Reading a nanobody interface on YgiN, one edit at a time

Our target is the quinol monooxygenase YgiN from Rhodobacterales, and I want to begin with a single arginine. It sits on a helix, carries a full positive charge, and has oily and acidic neighbours within reach. Here is the target, so that we can give that arginine a number.

Target sequence: MSAVQLTGRMTAPPERCDEVRAAMDEHIRLTRAEAGCLFFELRETEDGVFEVSELFQSRAAFDAHQTRTRASAWFRITGDLPRDYDVADL

The arginine is R70. Along the same helical face lie R59, F62, D63, Q66 and T69, with F75 a little further on. Beside them runs a strand, R83 to D89, in which the acids D84, D86 and D89 alternate with Y85, V87 and A88. So the site offers grease, positive charge and negative charge close together.

The binder is a nanobody, numbered straight along its chain.

Starting binder sequence: QVQLVESGGGSVQAGGSLRLSCAASGSPLSDYTVGWFRQAPGKEREGVAALDAVMRLKYYANSVKGRFTVSLDNAKNTVYLQMNSLKPEDTALYYCAAREEYTYEPLEEENLDYWGQGTQVTVSA

Co-folded model of the target and the binder:
Amino acid sequence: MSAVQLTGRMTAPPERCDEVRAAMDEHIRLTRAEAGCLFFELRETEDGVFEVSELFQSRAAFDAHQTRTRASAWFRITGDLPRDYDVADL
Amino acid sequence: QVQLVESGGGSVQAGGSLRLSCAASGSPLSDYTVGWFRQAPGKEREGVAALDAVMRLKYYANSVKGRFTVSLDNAKNTVYLQMNSLKPEDTALYYCAAREEYTYEPLEEENLDYWGQGTQVTVSA
């Protein structure tokens, strides 16, 4: 059973940044509460640039996280924004 | 319900670049996971790169990481595989494949449903 890492960044144009910022805390809280979440960090590192780093205990935990995220308010708000995420087994 | 046609294959010298295209008809790839696979003579078919278009997740085999990039052009309903720094061992018949919705282990060929016919890439020393 291998841990799964996701790293990447999402960008938002200036007119979308406030809604993204307003949605971050709930997404972080919900993700960190998920079974098998070992690490989750989501930060705005520059205006309109949001970096994510996450580590899940197993592929099953990562898949469950993806399923919840796809149905989440976070995804409804951010799903159309440019992003570049890489997934790796550790 | 989706039909996939690969193009962009050809011959190139080592160190060169090629861009493969996987054009889809029948359904928008924005709802799919699309994978690139390759089969070299005498070898089993292996996953190379994949893109979950909904969640924007990208997967790469270790052998191509840093050299290959997968992307989607929604307007053209086409997934691309940009192949840089090509090596003779990249010589293979390249296929695109797809499955609707989230796909576990998208670099495993049994997890994809729709397949193209393949496009040949030949990299000479």
């Amino acid at each position: 059973m291998s841990a799964v890492q996701l790293t990447g960044r999402m960008t938002a144009p200036p007119e979308r940044c406030d809604e993204v910022r307003a949605a971050m805390d709930e997404h972080i809280r919900l993700t960190r509460a998920e079974a098998g979440c070992l690490f989750f960090e989501l930060r705005e590192t520059e205006d309109g640039v949001f970096e994510v780093s996450e580590l899940f205990q197993s592929r099953a935990a990562f898949d469950a996280h993806q399923t919840r995220t796809r149905a989440s308010a976070w995804f409804r708000i951010t799903g159309d924004l440019p992003r570049d995420y890489d997934v790796a087994d550790l | 319900q989706v039909q996939l046609v690969e193009s962009g294959g050809g011959s190139v010298q080592a160190g060169g670049s090629l861009r493969l295209s996987c054009a889809a008809s029948g359904s928008p790839l924005s709802d799919y996971t699309v994978g690139w696979f390759r089969q070299a003579p005498g070898k089993e078919r292996e996953g190379v790169a994949a893109l979950d278009a909904v969640m924007r997740l990208k997967y790469y085999a270790n052998s191509v990481k840093g050299r290959f990039t997968v992307s989607l052009d929604n307007a053209k309903n086409t997934v691309y595989l940009q192949m840089n720094s090509l090596k003779p061992e990249d010589t293979a018949l390249y296929y695109c494949a797809a499955r609707e919705e989230y796909t576990y282990e998208p670099l495993e060929e049994e997890n994809l449903d729709y397949w193209g016919q393949g496009t040949q890439v030949t990299v000479s020393a």

Two of its loops do the work. In CDR2, V54 and M55 lie against R70, R56 against R83, L57 against F62, Q66, Y85 and V87, and Y59 against V87. K58 pairs its charge with D84 while its backbone hydrogen-bonds with the backbone of Y85 and V87. In CDR3, Y102 and Y104 meet D63, and E105 meets R59.

All the structures and binding effects here are computed predictions; nobody has measured any of them. Each variant is compared with the incumbent, the best design so far, which at first is the starting binder. Try to guess each result before I give it.

1. The first variant is K58Y+Y59W, two neighbours in CDR2. K58 holds the salt bridge to D84 and the backbone pairing with Y85 and V87; Y59 rests on V87. The variant is predicted to bind much more weakly, so the incumbent stays. The model finds no settled position for either new side chain. A likely factor is that tyrosine has no positive charge to offer D84, though the pair cannot tell us how much each edit costs.

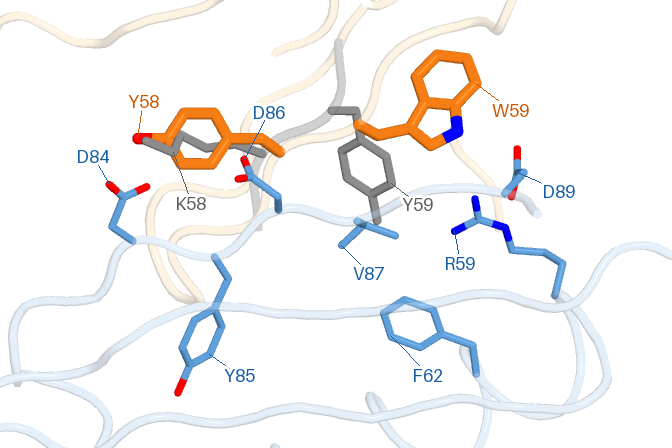
Close-up of K58Y and Y59W near the target's D84, Y85, V87 and D89, with the old side chains in gray, the new ones in orange and the target's residues in blue. The close-ups each come from a single predicted structure, whose polar contacts are dashed; only those that persist from model to model count as bonds in the text.

2. Next comes R56Y+L57P. R56 lies along the target's R83, and L57 is buried among F62, Q66, Y85 and V87. By the model, this variant is far less likely to bind, and we return to the incumbent. Neither new residue is placed with confidence. Proline is smaller than leucine and stiffens the chain, which probably suits this spot badly, but with two edits made together the blame can't yet be assigned.

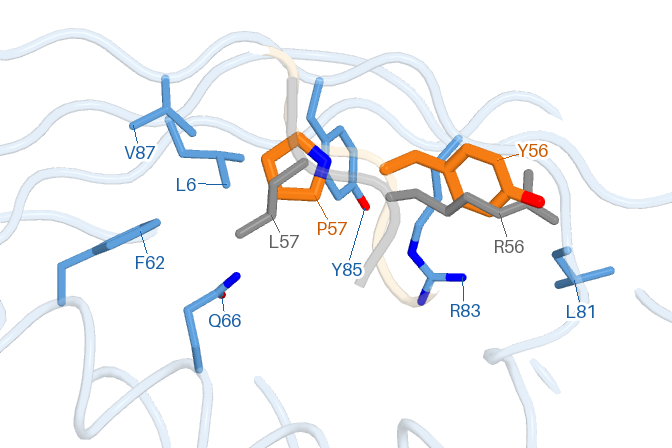
Close-up of R56Y and L57P beside the target's F62, Q66, R83, Y85 and V87.

3. Now Y59 changes alone, in the edit Y59L. The tyrosine packs against V87 on the target strand, and leucine would keep the position oily but lose the ring. The modelled interaction gets weaker, and the incumbent is kept. L59 has no dependable position in the model. Perhaps the smaller side chain covers V87 less well; the contacts alone don't settle it.

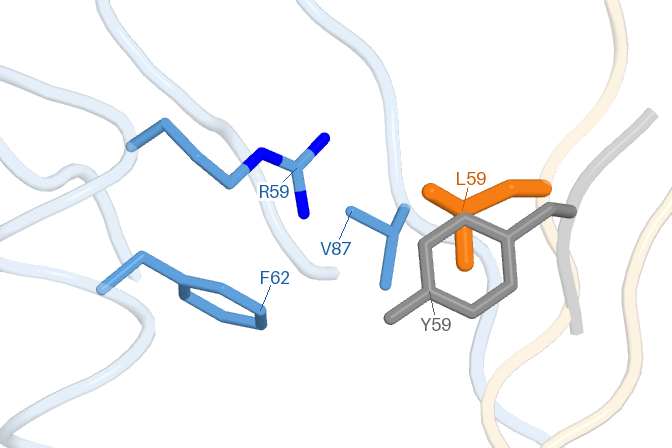
Close-up of Y59L near the target's R59, F62 and V87.

4. We move to CDR3 for E101D, which keeps the negative charge and shortens the side chain. E101 has only a marginal contact with R70. The result is essentially level with the incumbent, which we keep. Yet D101 now forms a salt bridge with R70. A new charge pair has appeared on the model without any predicted benefit, and the contacts don't say why.

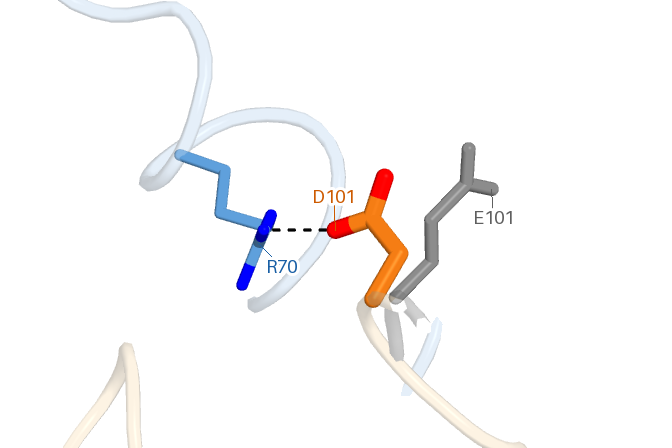
Close-up of E101D and the target's R70.

5. Still in CDR3, Y104F removes one hydroxyl group and leaves the ring. Y104 packs against D63 at this stage, with no hydrogen bond from its side chain. Predicted binding hardly moves, and the incumbent carries on. F104 packs against D63 just as the tyrosine did. The ring seems to provide what little this position contributes here, so the hydroxyl isn't missed.

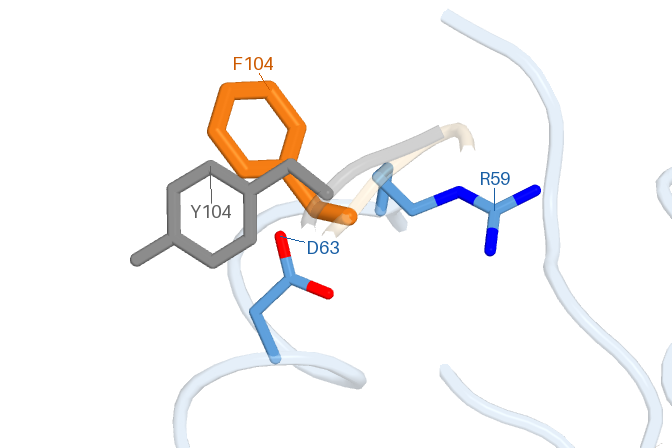
Close-up of Y104F with the target's R59 and D63.

6. This variant, R56L+Y102K, touches both loops. R56 packs on R83, while Y102 hydrogen-bonds to D63 and lies against D63, Q66 and R70. The model sees no real difference in binding, and the incumbent remains. L56 still covers R83, but K102 loses all steady contact with the target. Meanwhile the backbone of Y104 picks up a hydrogen bond to R59, which may offset part of that loss.

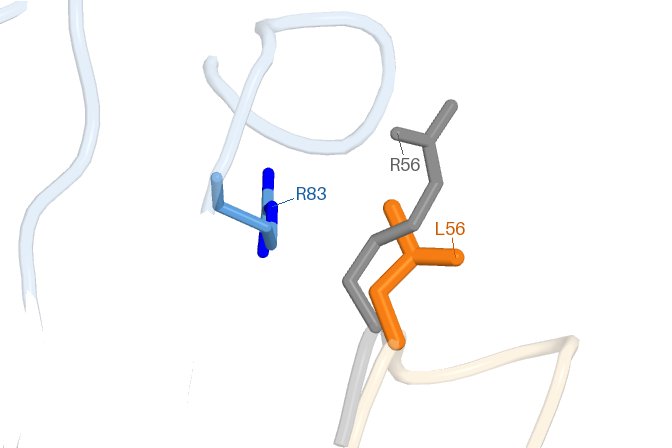
Close-up of R56L against the target's R83.

7. Back in CDR2, we try V54H. V54 is a small oily residue resting on R70, and histidine is larger and more polar. The modelled interface deteriorates, so the edit is dropped. H54 has no reliable placement. One plausible reading is that a polar ring fits less comfortably than valine beside R70 and F75, but no contact is there to confirm it.

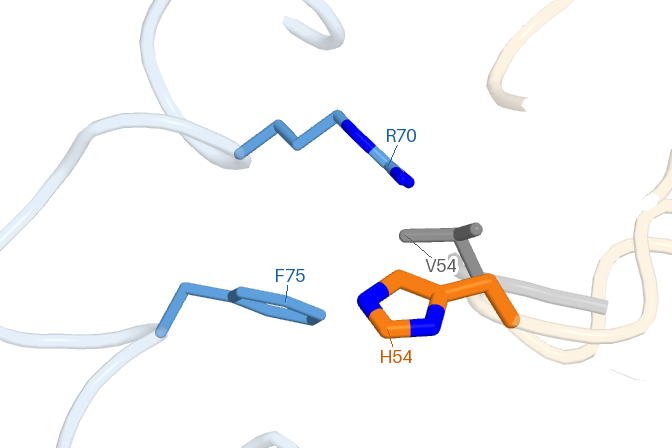
Close-up of V54H near the target's R70 and F75.

8. D52P replaces an acid at the start of the CDR2 contact region. D52 itself has no steady contact with the target, although R70 is nearby. The variant is predicted to bind much worse, and the incumbent stands. The model can't place P52 with confidence either. Since there was no contact to lose, the damage may come from proline stiffening the loop that positions its neighbours.

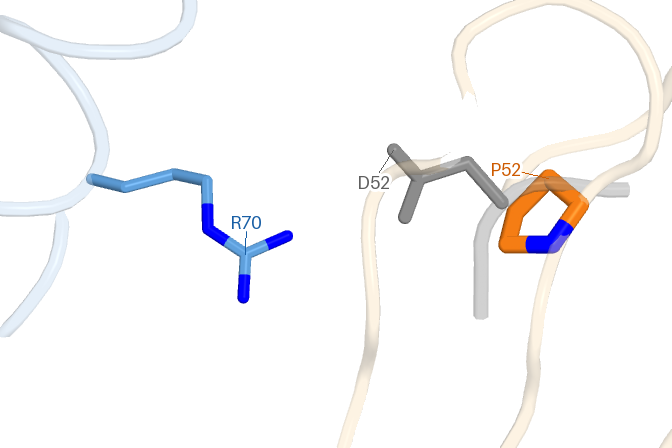
Close-up of D52P and the target's R70.

9. At the same position we now make D52E: same charge, slightly longer side chain. Remember that the aspartate touches nothing steadily. This variant is predicted to bind far more tightly, and it becomes the new incumbent. E52 forms a salt bridge with R70, and M55 now also packs on R83. The extra length probably lets the acid meet the arginine that D52 could not.

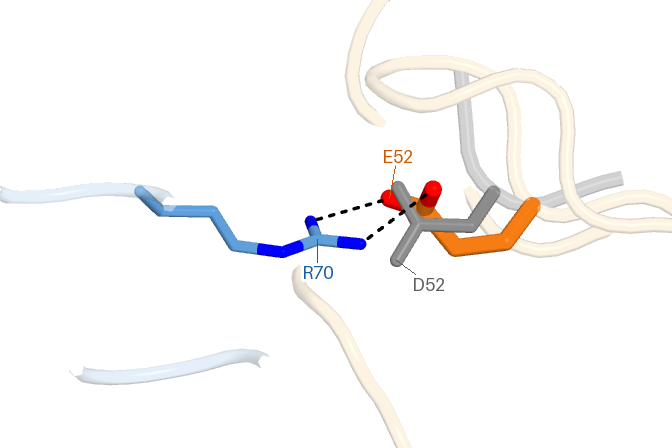
Close-up of D52E and the target's R70.

10. With E52 in place, we test L57G. L57 packs on F62, Y85 and V87, and glycine would remove its side chain entirely. The modelled interaction becomes far weaker, and the E52 design is retained. G57 isn't confidently placed. The natural inference is that the oily patch loses the side chain that was filling it, while the loop gains unwanted freedom.

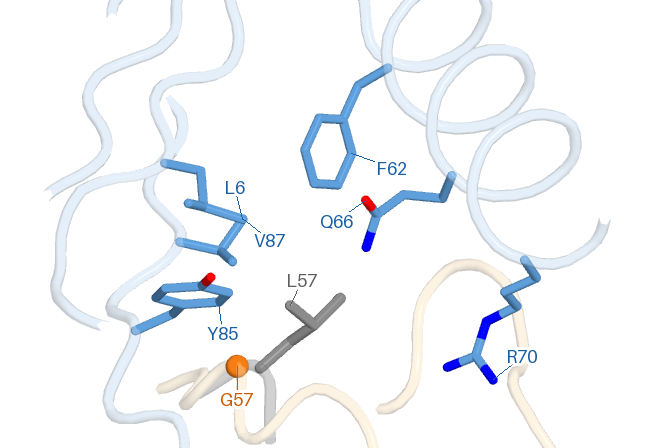
Close-up of L57G beside the target's F62, Q66, Y85 and V87.

11. Y59F+Y104R pairs a gentle edit with a drastic one. Y59 packs on V87, and Y104 on D63. The variant comes out about even with the incumbent, which we keep. F59 still packs on V87, whereas R104 makes only a glancing contact with D63. E105 gains packing on R59. Losing the hydroxyl at 59 looks tolerable, probably because the ring does the packing, but the paired edit keeps that conclusion tentative.

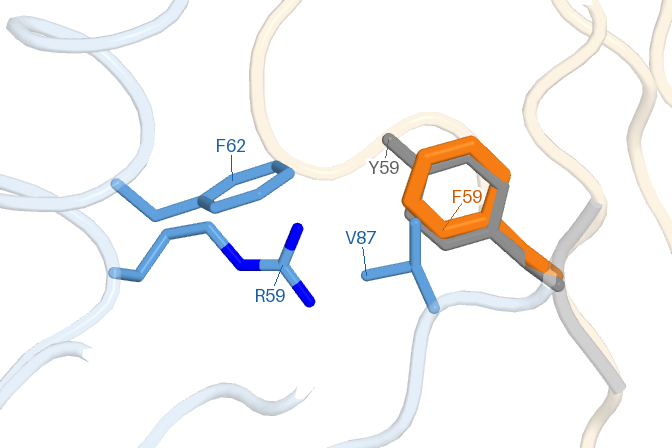
Close-up of Y59F near the target's R59, F62 and V87.

12. In L57F+Y102K, leucine becomes a larger aromatic residue and tyrosine a charged one. L57 sits on F62, Y85 and V87; Y102 hydrogen-bonds to D63 and packs on D63, Q66 and R70. By the model, the variant is less likely to bind, so neither edit is carried forward. F57 keeps its partners and adds Q66, but K102 has no steady contact. R56 also loses its packing on R83 and its backbone bond with Y85. New contacts appear too: V54 packs on R70, E101 pairs with R70, and Y104 hydrogen-bonds to D63. They evidently don't make up the difference, and the two edits can't be separated.

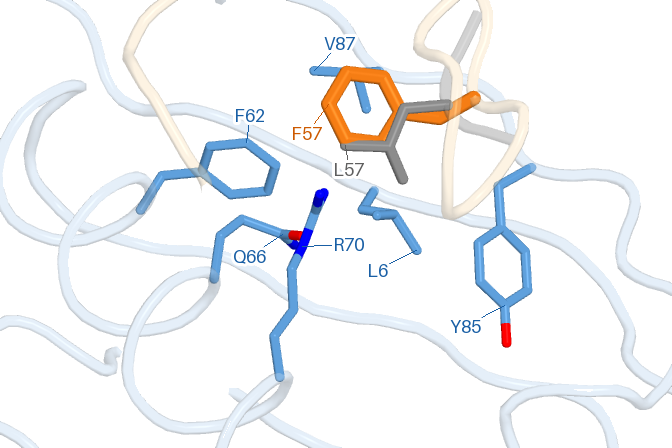
Close-up of L57F beside the target's F62, Q66, Y85 and V87.

13. Y102W keeps an aromatic ring at 102 and makes it bigger. The tyrosine it replaces both packs on D63, Q66 and R70 and hydrogen-bonds to D63. The variant is predicted to bind worse than the incumbent, which stays. W102 retains all three packing contacts but not the hydrogen bond, and M55 lets go of R83. Losing that polar link to D63 is a reasonable part of the explanation.

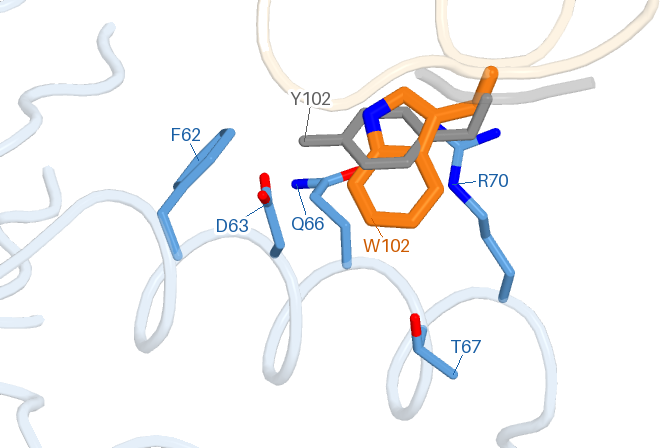
Close-up of Y102W near the target's F62, D63, Q66 and R70.

14. M55Y swaps a flexible oily side chain for an aromatic one. M55 packs on R70, F75 and R83. Here the modelled interface gets worse, and the methionine is kept. That may surprise you, because Y55 keeps all three contacts and adds T69 and Y85, while E105 gains packing on R59. More contacts are drawn, yet weaker binding is predicted, and nothing in the contacts explains it.

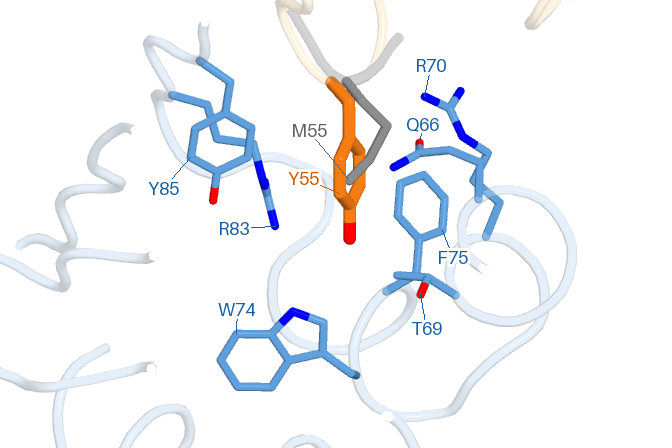
Close-up of M55Y among the target's T69, R70, F75, R83 and Y85.

15. R56V+Y59K is another pair in CDR2. R56 packs on R83 and shares a backbone hydrogen bond with Y85; Y59 packs on V87. The modelled interaction gets stronger, so both edits join D52E in a new incumbent. V56 keeps the contacts R56 had. K59 forms a salt bridge with D89, E105 forms one with R59, and Y102 adds packing on F62. Opposite charges meeting is the likely theme, though the pair alone can't apportion the credit.

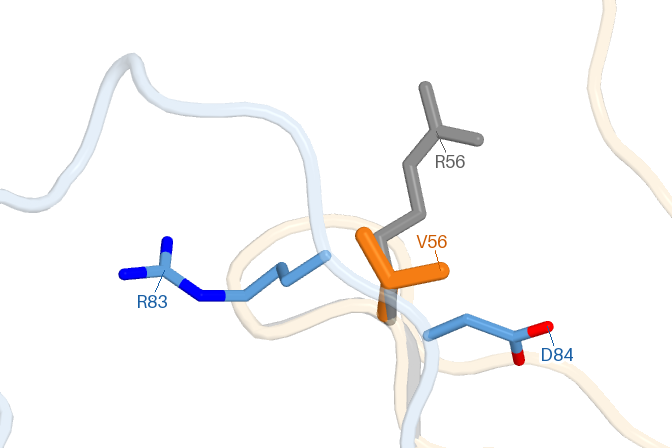
Close-up of R56V near the target's R83 and D84.

16. Y102R puts a positive charge where the tyrosine stands. Y102 now packs on F62, D63, Q66 and R70 and hydrogen-bonds to D63. The variant is predicted to bind far more weakly, and the incumbent is unchanged. R102 touches only R70, a residue of its own charge, and L57's new packing on Q66 is small compensation. Repulsion between the two arginines, plus the lost contacts, probably accounts for much of this.

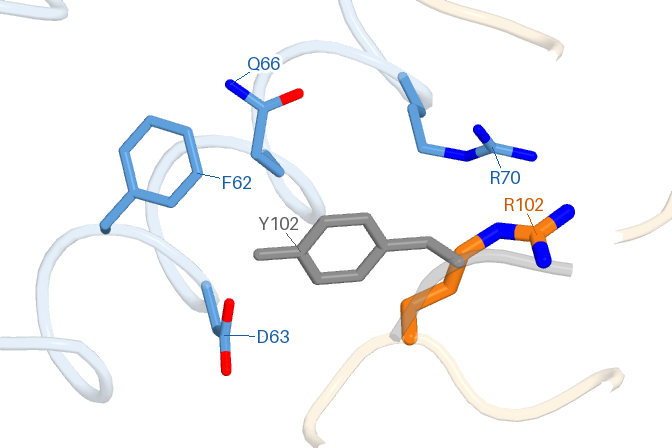
Close-up of Y102R near the target's F62, D63, Q66 and R70.

17. V56R restores the original arginine while leaving E52 and K59 alone. V56 packs on R83 and shares a backbone hydrogen bond with Y85. Predicted binding is about the same, and V56 stays. R56 makes the very same contacts. This helps with the earlier pair: if arginine and valine are interchangeable here, most of that gain probably came from Y59K.

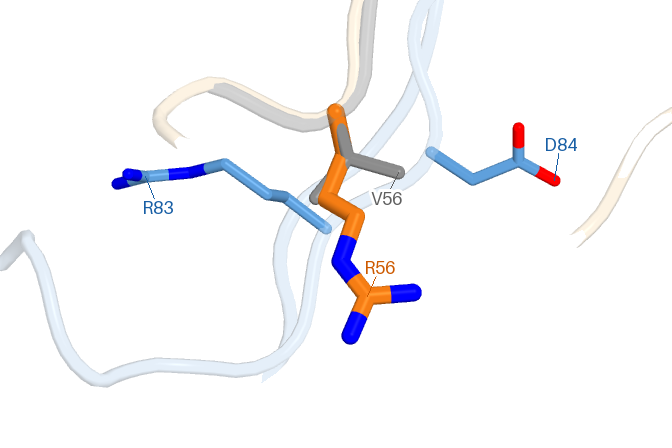
Close-up of V56R near the target's R83 and D84.

18. We repeat Y104F, now in the improved design. Y104 has more to do than before: it packs on V4, R59, F62 and D63 and hydrogen-bonds to D89. This time the variant is far less likely to bind, by the model, and the tyrosine is kept. F104 packs on F62 and V87, and its backbone hydrogen-bonds to R59, but the link to D89 is gone. Y102 also loses F62 and D63, while V54 gains R70 and L57 gains Q66. The hydroxyl probably matters now because it has a polar partner to lose.

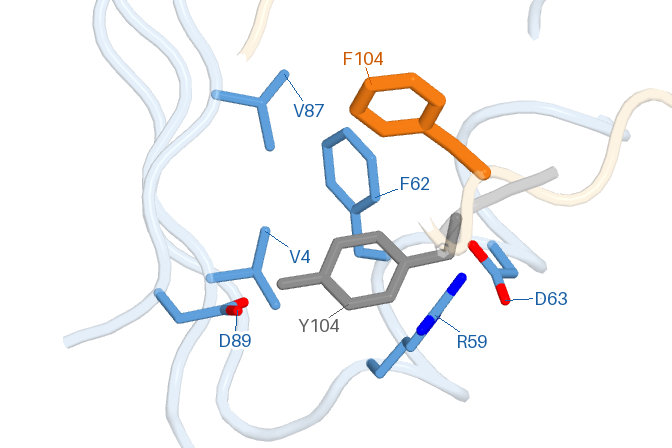
Close-up of Y104F among the target's V4, R59, F62, D63 and D89.

19. V56Y brings tyrosine back to position 56, this time with L57 intact. V56 packs on R83 and shares the backbone bond with Y85. The variant is predicted to bind better, and it replaces the incumbent. Y56 keeps those contacts and adds packing on D84, while K58 gains a salt bridge with D86; Y102 gives up F62. The larger ring likely covers more of the strand. It also suggests that L57P, rather than R56Y, was the main trouble in the second variant.

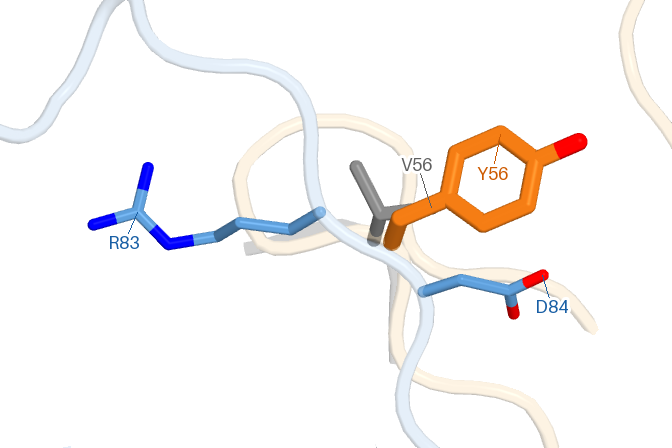
Close-up of V56Y near the target's R83 and D84.

That last variant is the best design overall. It carries D52E, R56Y and Y59K, and is predicted to bind far more tightly than the starting binder.

Final binder sequence: QVQLVESGGGSVQAGGSLRLSCAASGSPLSDYTVGWFRQAPGKEREGVAALEAVMYLKKYANSVKGRFTVSLDNAKNTVYLQMNSLKPEDTALYYCAAREEYTYEPLEEENLDYWGQGTQVTVSA

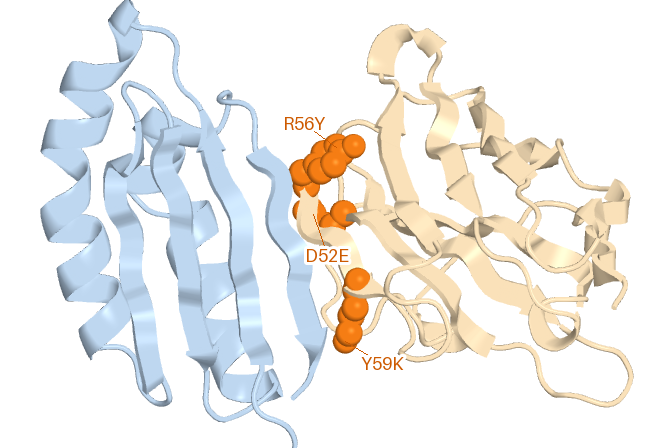
The whole final complex, with the target in pale blue, the binder in pale orange, and the side chains that differ from the start as orange spheres.

So what does this target want from a binder? The predictions favor meeting its charges with opposite ones. At 52, they want an acid long enough to reach R70: glutamate does it, aspartate does not, and proline is harmful. At 59, lysine facing D89 looks best, with phenylalanine apparently tolerated and leucine poorer. K58 is best left alone, since it pairs with D84 and D86, although its only replacement was tested alongside another edit. A new salt bridge is no guarantee, however, as E101D showed.

Between those charges the site wants grease. Leucine at 57 fills the patch around F62, Y85 and V87; glycine fails badly there, proline very probably does too, and phenylalanine shows no sign of helping. V54 and M55 are also better kept than exchanged for histidine and tyrosine. Position 56 is more forgiving: arginine and valine look equivalent, and tyrosine, lying over R83 and D84, is favored.

In CDR3, the predictions favor tyrosine at 102, which can both pack and hydrogen-bond to D63. Tryptophan is worse and arginine much worse beside R70, while lysine loses contact, with mixed results in paired edits. At 104, tyrosine is the safe choice: its hydroxyl seemed dispensable at first, but not once the surrounding interface had improved. That is a lesson to take elsewhere too. The value of a side chain depends on the design around it, so an edit that was neutral early may deserve a second look later.